# Changing a nanobody at the surface of RelE

The starting design is a nanobody modelled against RelE, the toxin of a bacterial toxin-antitoxin module. It lays its CDR3 loop across the target's strands and reaches the neighbouring helices.

Target: MIDMDFKIVYYKDNSGELPVEEFLIRLRRTNNPLAGQAFKGIEKLRNRAYHREPLSKYLEPGLWELRIQAGNNILRVIYTFVKGQVIILLHVFAKKQQKTPVGELEIARKRLRELKEREKL

Starting nanobody: QVQLVESGGGLVQAGGSLRLSCAVSGRTIRNYNMGWFRQAPGKEREFVAGINGYDGSTYVADSAKGRFTISRDNAKNSVYLQMDSLKPEDTALYYCAAERAYGRDGGFLEGYMDYWGQGTQVTVSS

The two are predicted to dock like this:
């Protein structure tokens, strides 16, 4: 099996908005180097070799974290695996606000719960 | 406005073959991830096969792997599902569905599909 066979999908909320993609597009305008590293990191997730430390971290059942750094700027992207070798990017946040804030994890949990109910996963 | 019209359904004996067609009007299929879903009586609608608009990569559900093939014809703006070695369990209403690709992979999740056809019935007799 080729190691690059996972598909990358952005979380879409019930109103059709794509908050992770919107964040990254906005970041491209305000911090292009960090956005570049984020897109590079996301592309690596297609390869199962990167579903482990140091790029990725297991958080809890259903939630994983992609780690992005460019200089002193740190992003985290919380993601999940679904059937058919699909990764859904659930939430993205900057470390400048809090290193591991409970609120960011709760956003990802809520989005995963919504996806499971909506898509019957 | 995108409209999807399925055709090619019918009655077939087990072990037989059928080819479903999905004609797309309004927009070019190159900009859409296209999928086939099916719903058997009393069951939830499930993914069958999908094709990405950008690179033409295809995906087939485990229940159909090795038996069903999705393809497209950009000139005819159509998507096809070739169904071989049909089983009674394949009996269902088959839907064509589309989501805007925006250069991205399709996950082929029911709630992500922007457009749906009316469906075409496939009945496989034993």

Numbering runs sequentially along each chain, with no antibody scheme. The binder's R104 and D105 form salt bridges with target E21 and R46, while its Y112 hydrogen-bonds to the backbone of target Y10 and K12. Binder residues 109 to 111 meet target E119, and Y59 in CDR2 leans on target K7.

Nothing here is measured: all structures and binding effects are computed predictions. Each candidate is built from the best design so far, called the reference, and compared with it.

## L109R

Imagine the binder with only L109R changed: how does its affinity compare? It is predicted to be far lower. Leucine rests against target E119, whereas the arginine candidate finds no reliable placement. A charged side chain may be unwelcome beside the target's nonpolar I88 and L121.

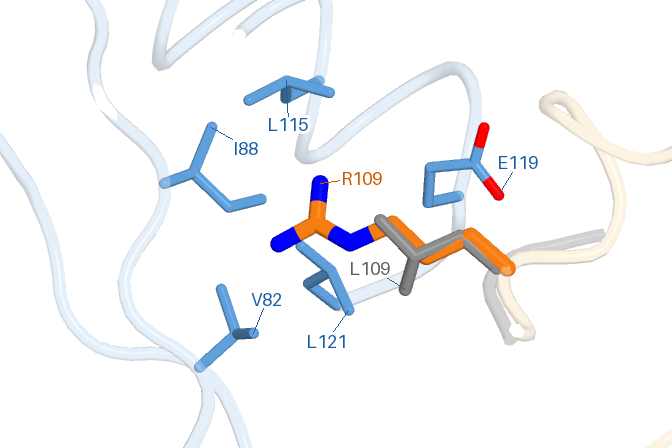
L109R overlaid on the earlier pose, with the old side chain gray, the new one orange, and target residues including I88, E119 and L121 blue. Only one of the repeated predictions is pictured each time, with dashes for its possible hydrogen bonds; the text counts only contacts that most of the models share.

## L109S

Does L109S bind more tightly or more loosely? Far more loosely, the prediction says, with no dependable pose. Serine is small and uncharged, so the problem it shares with arginine is plausibly the loss of leucine's hydrophobic surface.

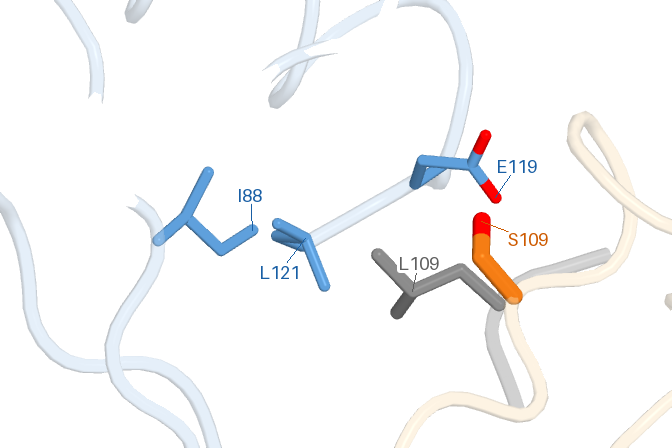
L109S overlaid on the earlier pose, near target I88, E119 and L121.

## R104Y/G111R/Y112Q

Does R104Y/G111R/Y112Q reduce binding? Yes, predicted binding drops sharply, and the placement becomes uncertain. The original residues supply a salt bridge to target E21 and hydrogen bonds to target E119, Y10 and K12. With all three changed together, none can be singled out.

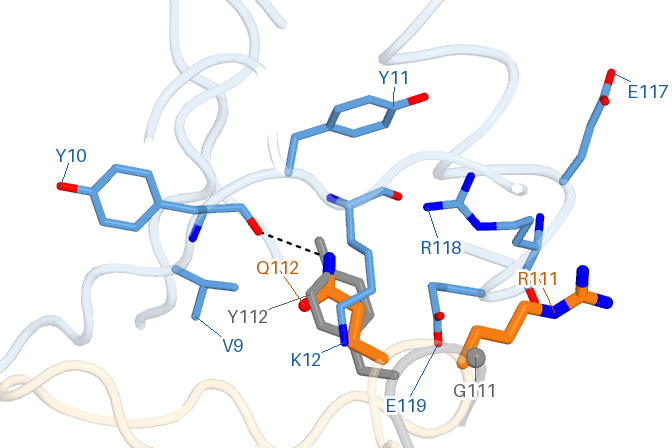
Y112Q and G111R beside target Y10, K12, R118 and E119.

## L109F

Does L109F sacrifice binding strength? No, predicted strength improves, and this candidate becomes the reference. Where leucine meets only target E119, phenylalanine also reaches I88 and L121, suggesting that the ring fills this hydrophobic patch better. Elsewhere, binder E99 gains a salt bridge to target K12, binder R104 meets target L18, and the backbone of binder G106 bonds to target K7.

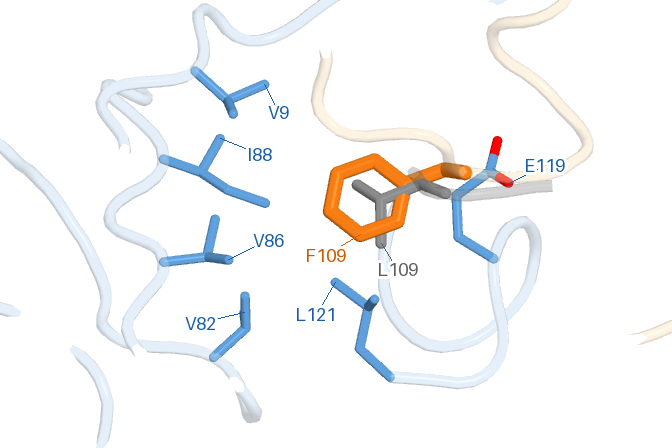
L109F among target V86, I88, E119 and L121.

## Y59W

Suppose the only change is Y59W: what happens to affinity? It is predicted to stay about the same, so tyrosine remains. Either ring lies against target K7. The larger one finds no new partner, and binder G106 loses its hydrogen bond to that lysine.

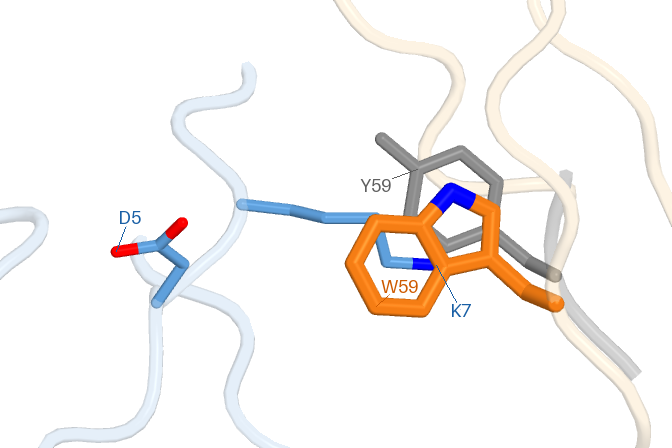
Y59W beside target D5 and K7.

## Y102G

Is the Y102G candidate a tighter or a looser binder? Neither: it is expected to bind about as well, and the reference stands. The tyrosine only grazes target E21, as does glycine, so the ring seems to contribute little in this design.

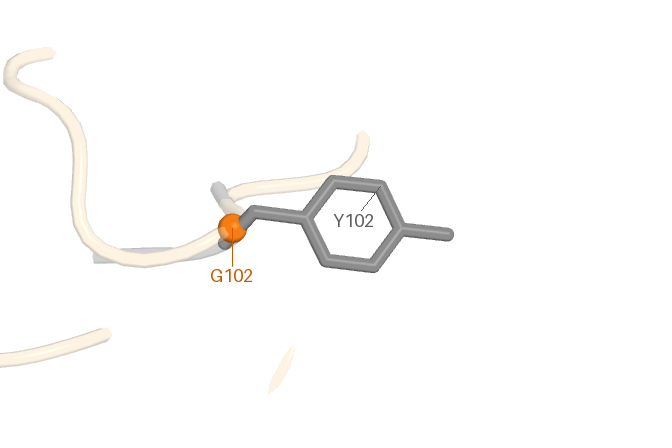
Y102G, with no target residue near enough to draw.

## E99Q

Does E99Q weaken binding? Yes, modelled binding falls, and the change is dropped. Glutamine has glutamate's shape without its charge, and the salt bridge to target K12 disappears. Binder R104 also loses packing against target Y10, L18 and E21, so the cost may extend beyond the charge pair.

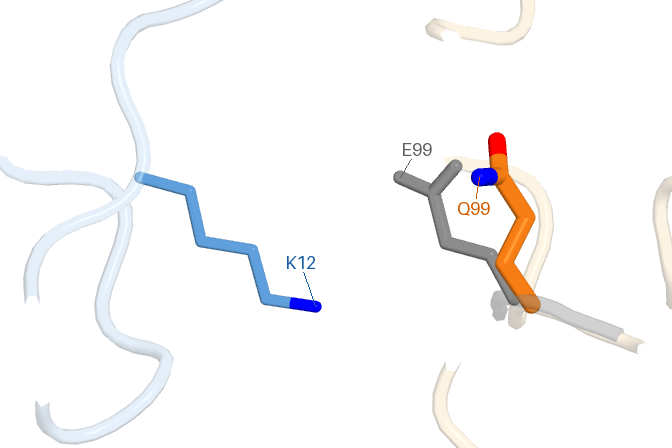
E99Q beside target K12.

## D105M

Does D105M cost binding strength? Yes, the predicted loss is large. Aspartate touches target K7, hydrogen-bonds to the backbone of I8 and pairs with R46. Methionine instead nestles against target I8, Y10 and I42, while binder E99 loses its salt bridge. The new nonpolar contacts apparently cannot replace the carboxylate's polar bonds.

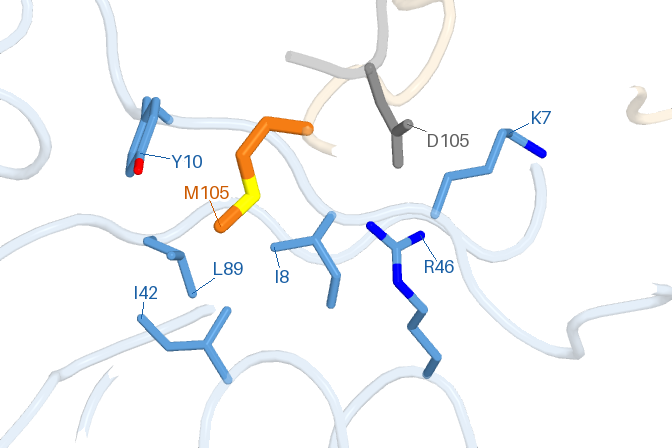
D105M among target K7, I8, Y10, I42 and R46.

## Y59I/F109L/Y112W

Picture the reference with Y59I/F109L/Y112W: how does affinity compare? It is computed to be far lower, with no trustworthy pose. The candidate undoes L109F, removes the ring beside target K7 and replaces the hydroxyl that bonds to the target backbone. Any of these could contribute.

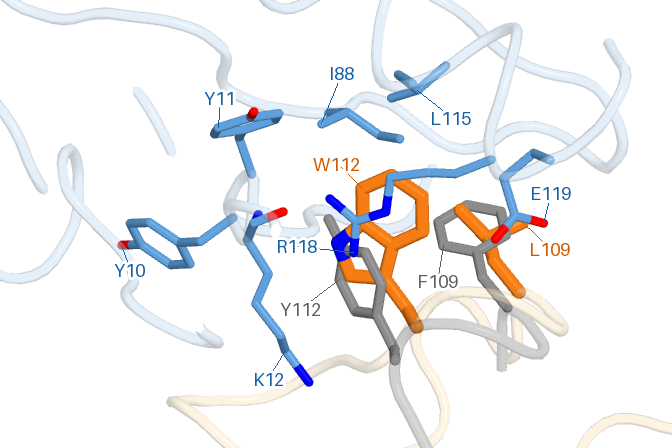
Y112W and F109L near target Y10, K12, I88 and E119.

## D105F

Does D105F tighten or loosen the hold? It is predicted to loosen it greatly. The ring contacts target I8, Y10, F39, I42 and E43, but the bonds to target R46 and the I8 backbone are gone. The nanobody shifts, making new framework contacts with target D5, K7 and K83. As with methionine, extra packing seems a poor trade for aspartate.

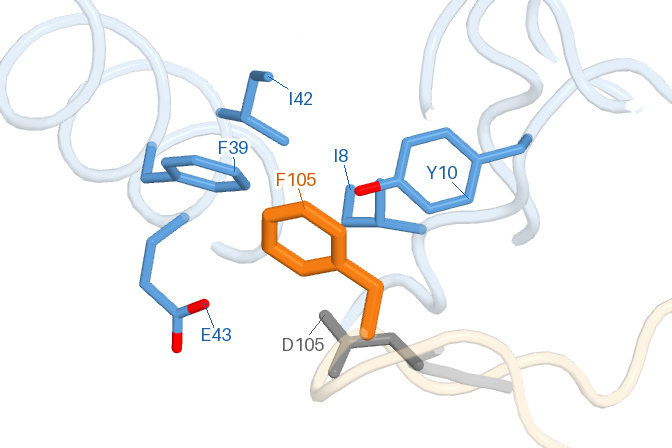
D105F near target I8, Y10, F39 and I42, with the old binder overlaid on the new pose.

## Y112N

Does Y112N reduce binding? Yes, severely in the prediction, which settles on no clear arrangement. Tyrosine lies against target V9 and K12 and bonds to the backbone of Y10 and K12. Asparagine can hydrogen-bond too, but is probably too short to do both jobs.

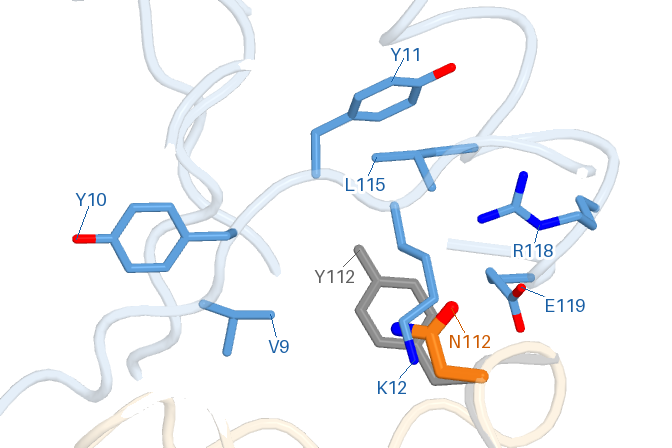
Y112N overlaid on the earlier pose, near target V9, Y10 and K12.

## Y112F

Does Y112F give up binding strength? Yes, predicted strength falls, though less than with asparagine. The ring stays against target V9 and K12 and adds L115, and the residue's own backbone still bonds to K12. The hydroxyl's bonds vanish, however, as does binder R104's salt bridge to target E21. Both ring and hydroxyl appear to matter.

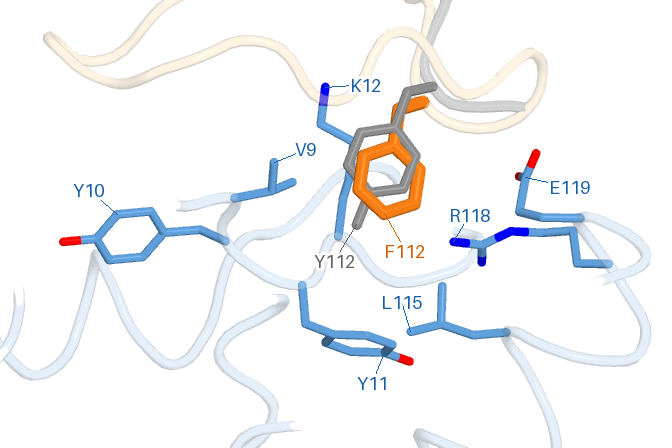
Y112F among target V9, Y10, K12 and L115.

## Y112D

With Y112D as the sole change, where does affinity land? Far below the reference, according to the prediction, and no convincing pose emerges. Like asparagine, aspartate lacks tyrosine's ring and reach. A negative charge near target K12 evidently does not compensate.

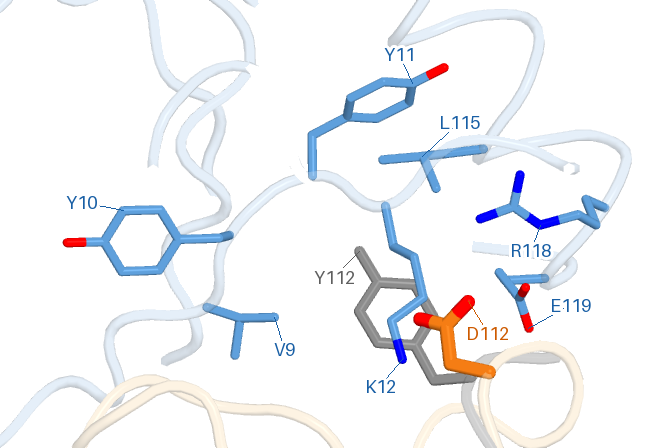
Y112D overlaid on the earlier pose, near target Y10, K12 and E119.

## R104L

Does R104L bind more tightly or more loosely? More tightly, as modelled, making it the new reference. Arginine touches target Y10 and L18 and pairs with E21, but also sits near the positive K12. Leucine lies against target I8, Y10 and I42, while binder Y102 settles onto target Y10, L18 and E21.

Hydrophobic packing and relief from repulsion may outweigh the losses, which include the salt bridges of binder R104 and E99 and the hydrogen bond of binder G106.

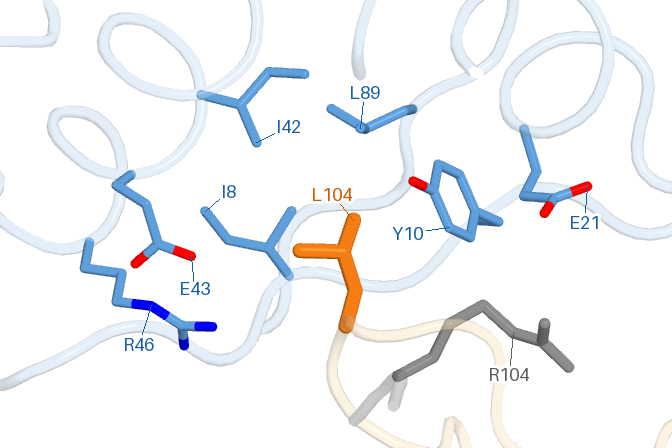
R104L among target I8, Y10, E21 and I42.

## G106D

Does G106D diminish binding? Yes, predicted binding falls steeply, and the nanobody cannot be placed with confidence. Glycine only brushes target K7 and V9. There may be little room for a charged side chain against this strand, though the contacts do not establish that.

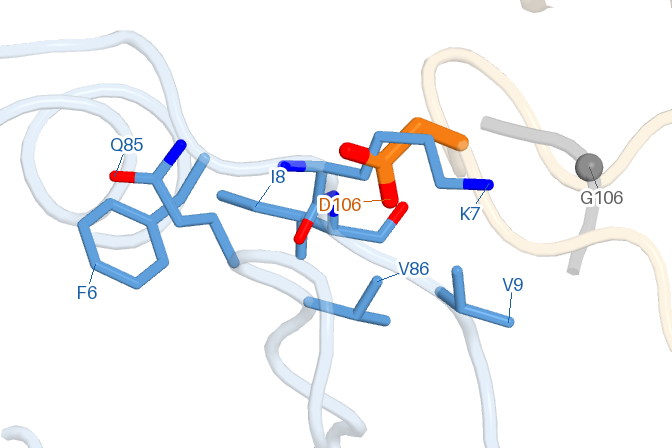
G106D overlaid on the earlier pose, near target K7, V9 and V86.

## F109L

Does F109L sacrifice strength? Yes, predicted binding weakens, so phenylalanine stays. Leucine keeps target E119 but loses I88 and L121. Although binder E110 gains a backbone hydrogen bond to target E119, the comparison again favors the ring.

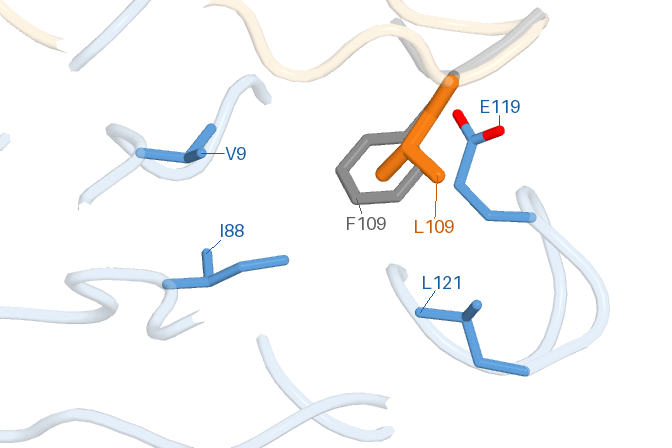
F109L beside target V9, I88, E119 and L121.

## Y54N/Y102S/G106P

Imagine making Y54N/Y102S/G106P together: how does affinity compare? It is predicted to be higher, and all three changes enter the reference. Binder position 54 makes no lasting contact before or after. Serine 102 keeps target Y10 but gives up L18 and E21, and position 106 now hydrogen-bonds through its backbone to target K7.

Binder E99 regains its salt bridge, and the backbones of binder G103 and E110 bond to target E21 and E119, respectively. Proline may stiffen the loop in a useful shape, but the credit belongs to the combination.

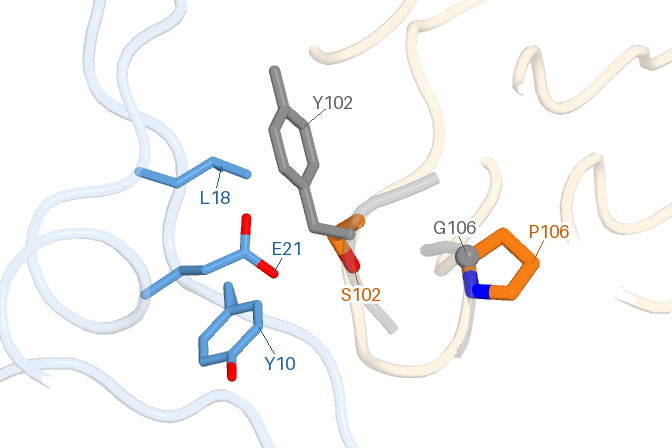
Y102S and G106P, with target Y10, L18 and E21.

## G111K

Is binding tighter or looser with G111K? Much looser in the prediction, so glycine stays. Its backbone hydrogen bond to target E119 gives way to lysine lying against the positive target R118. Binder E99, D105 and P106 also lose contacts, suggesting that bulk or charge here disturbs the wider loop.

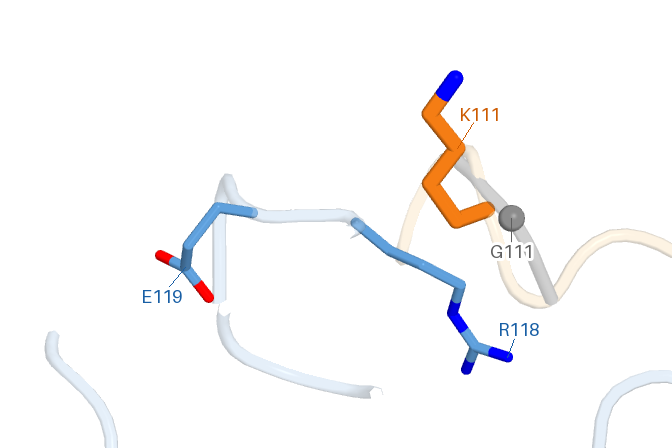
G111K beside target R118 and E119.

## The resulting design

The best design carries Y54N/Y102S/R104L/G106P/L109F. It is predicted to bind far better than the start, with a confidently modelled interface.

Final nanobody: QVQLVESGGGLVQAGGSLRLSCAVSGRTIRNYNMGWFRQAPGKEREFVAGINGNDGSTYVADSAKGRFTISRDNAKNSVYLQMDSLKPEDTALYYCAAERASGLDPGFFEGYMDYWGQGTQVTVSS

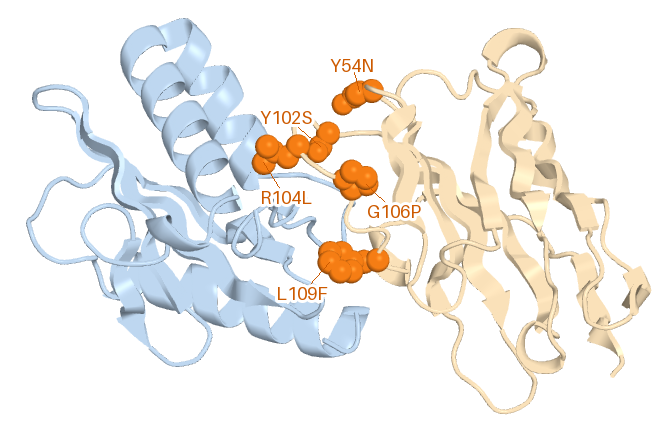
The final complex, with the target pale blue, the binder pale orange and the side chains that differ from the start as orange spheres.

## What RelE wants from a binder

The predictions favor a CDR3 that combines polar anchors with well-placed hydrophobic groups. Binder position 105 wants aspartate, for target R46 and the I8 backbone. Position 112 wants tyrosine, whose ring packs while its hydroxyl reaches the backbone of target Y10 and K12. Glutamate at 99 pairs with target K12, as does binder D114 in the final design.

For packing, the predictions prefer leucine at 104, against target I8, Y10 and I42, and phenylalanine at 109, against target I88, E119 and L121. Binder P106 is favored in company with N54 and S102, and glycine suits position 111 beside target E119. Positions 59 and 102 show some tolerance.

The changes to avoid, on these predictions, are bulky hydrophobic residues at 105, polar or charged ones at 109, short polar ones at 112, aspartate at 106 and lysine at 111.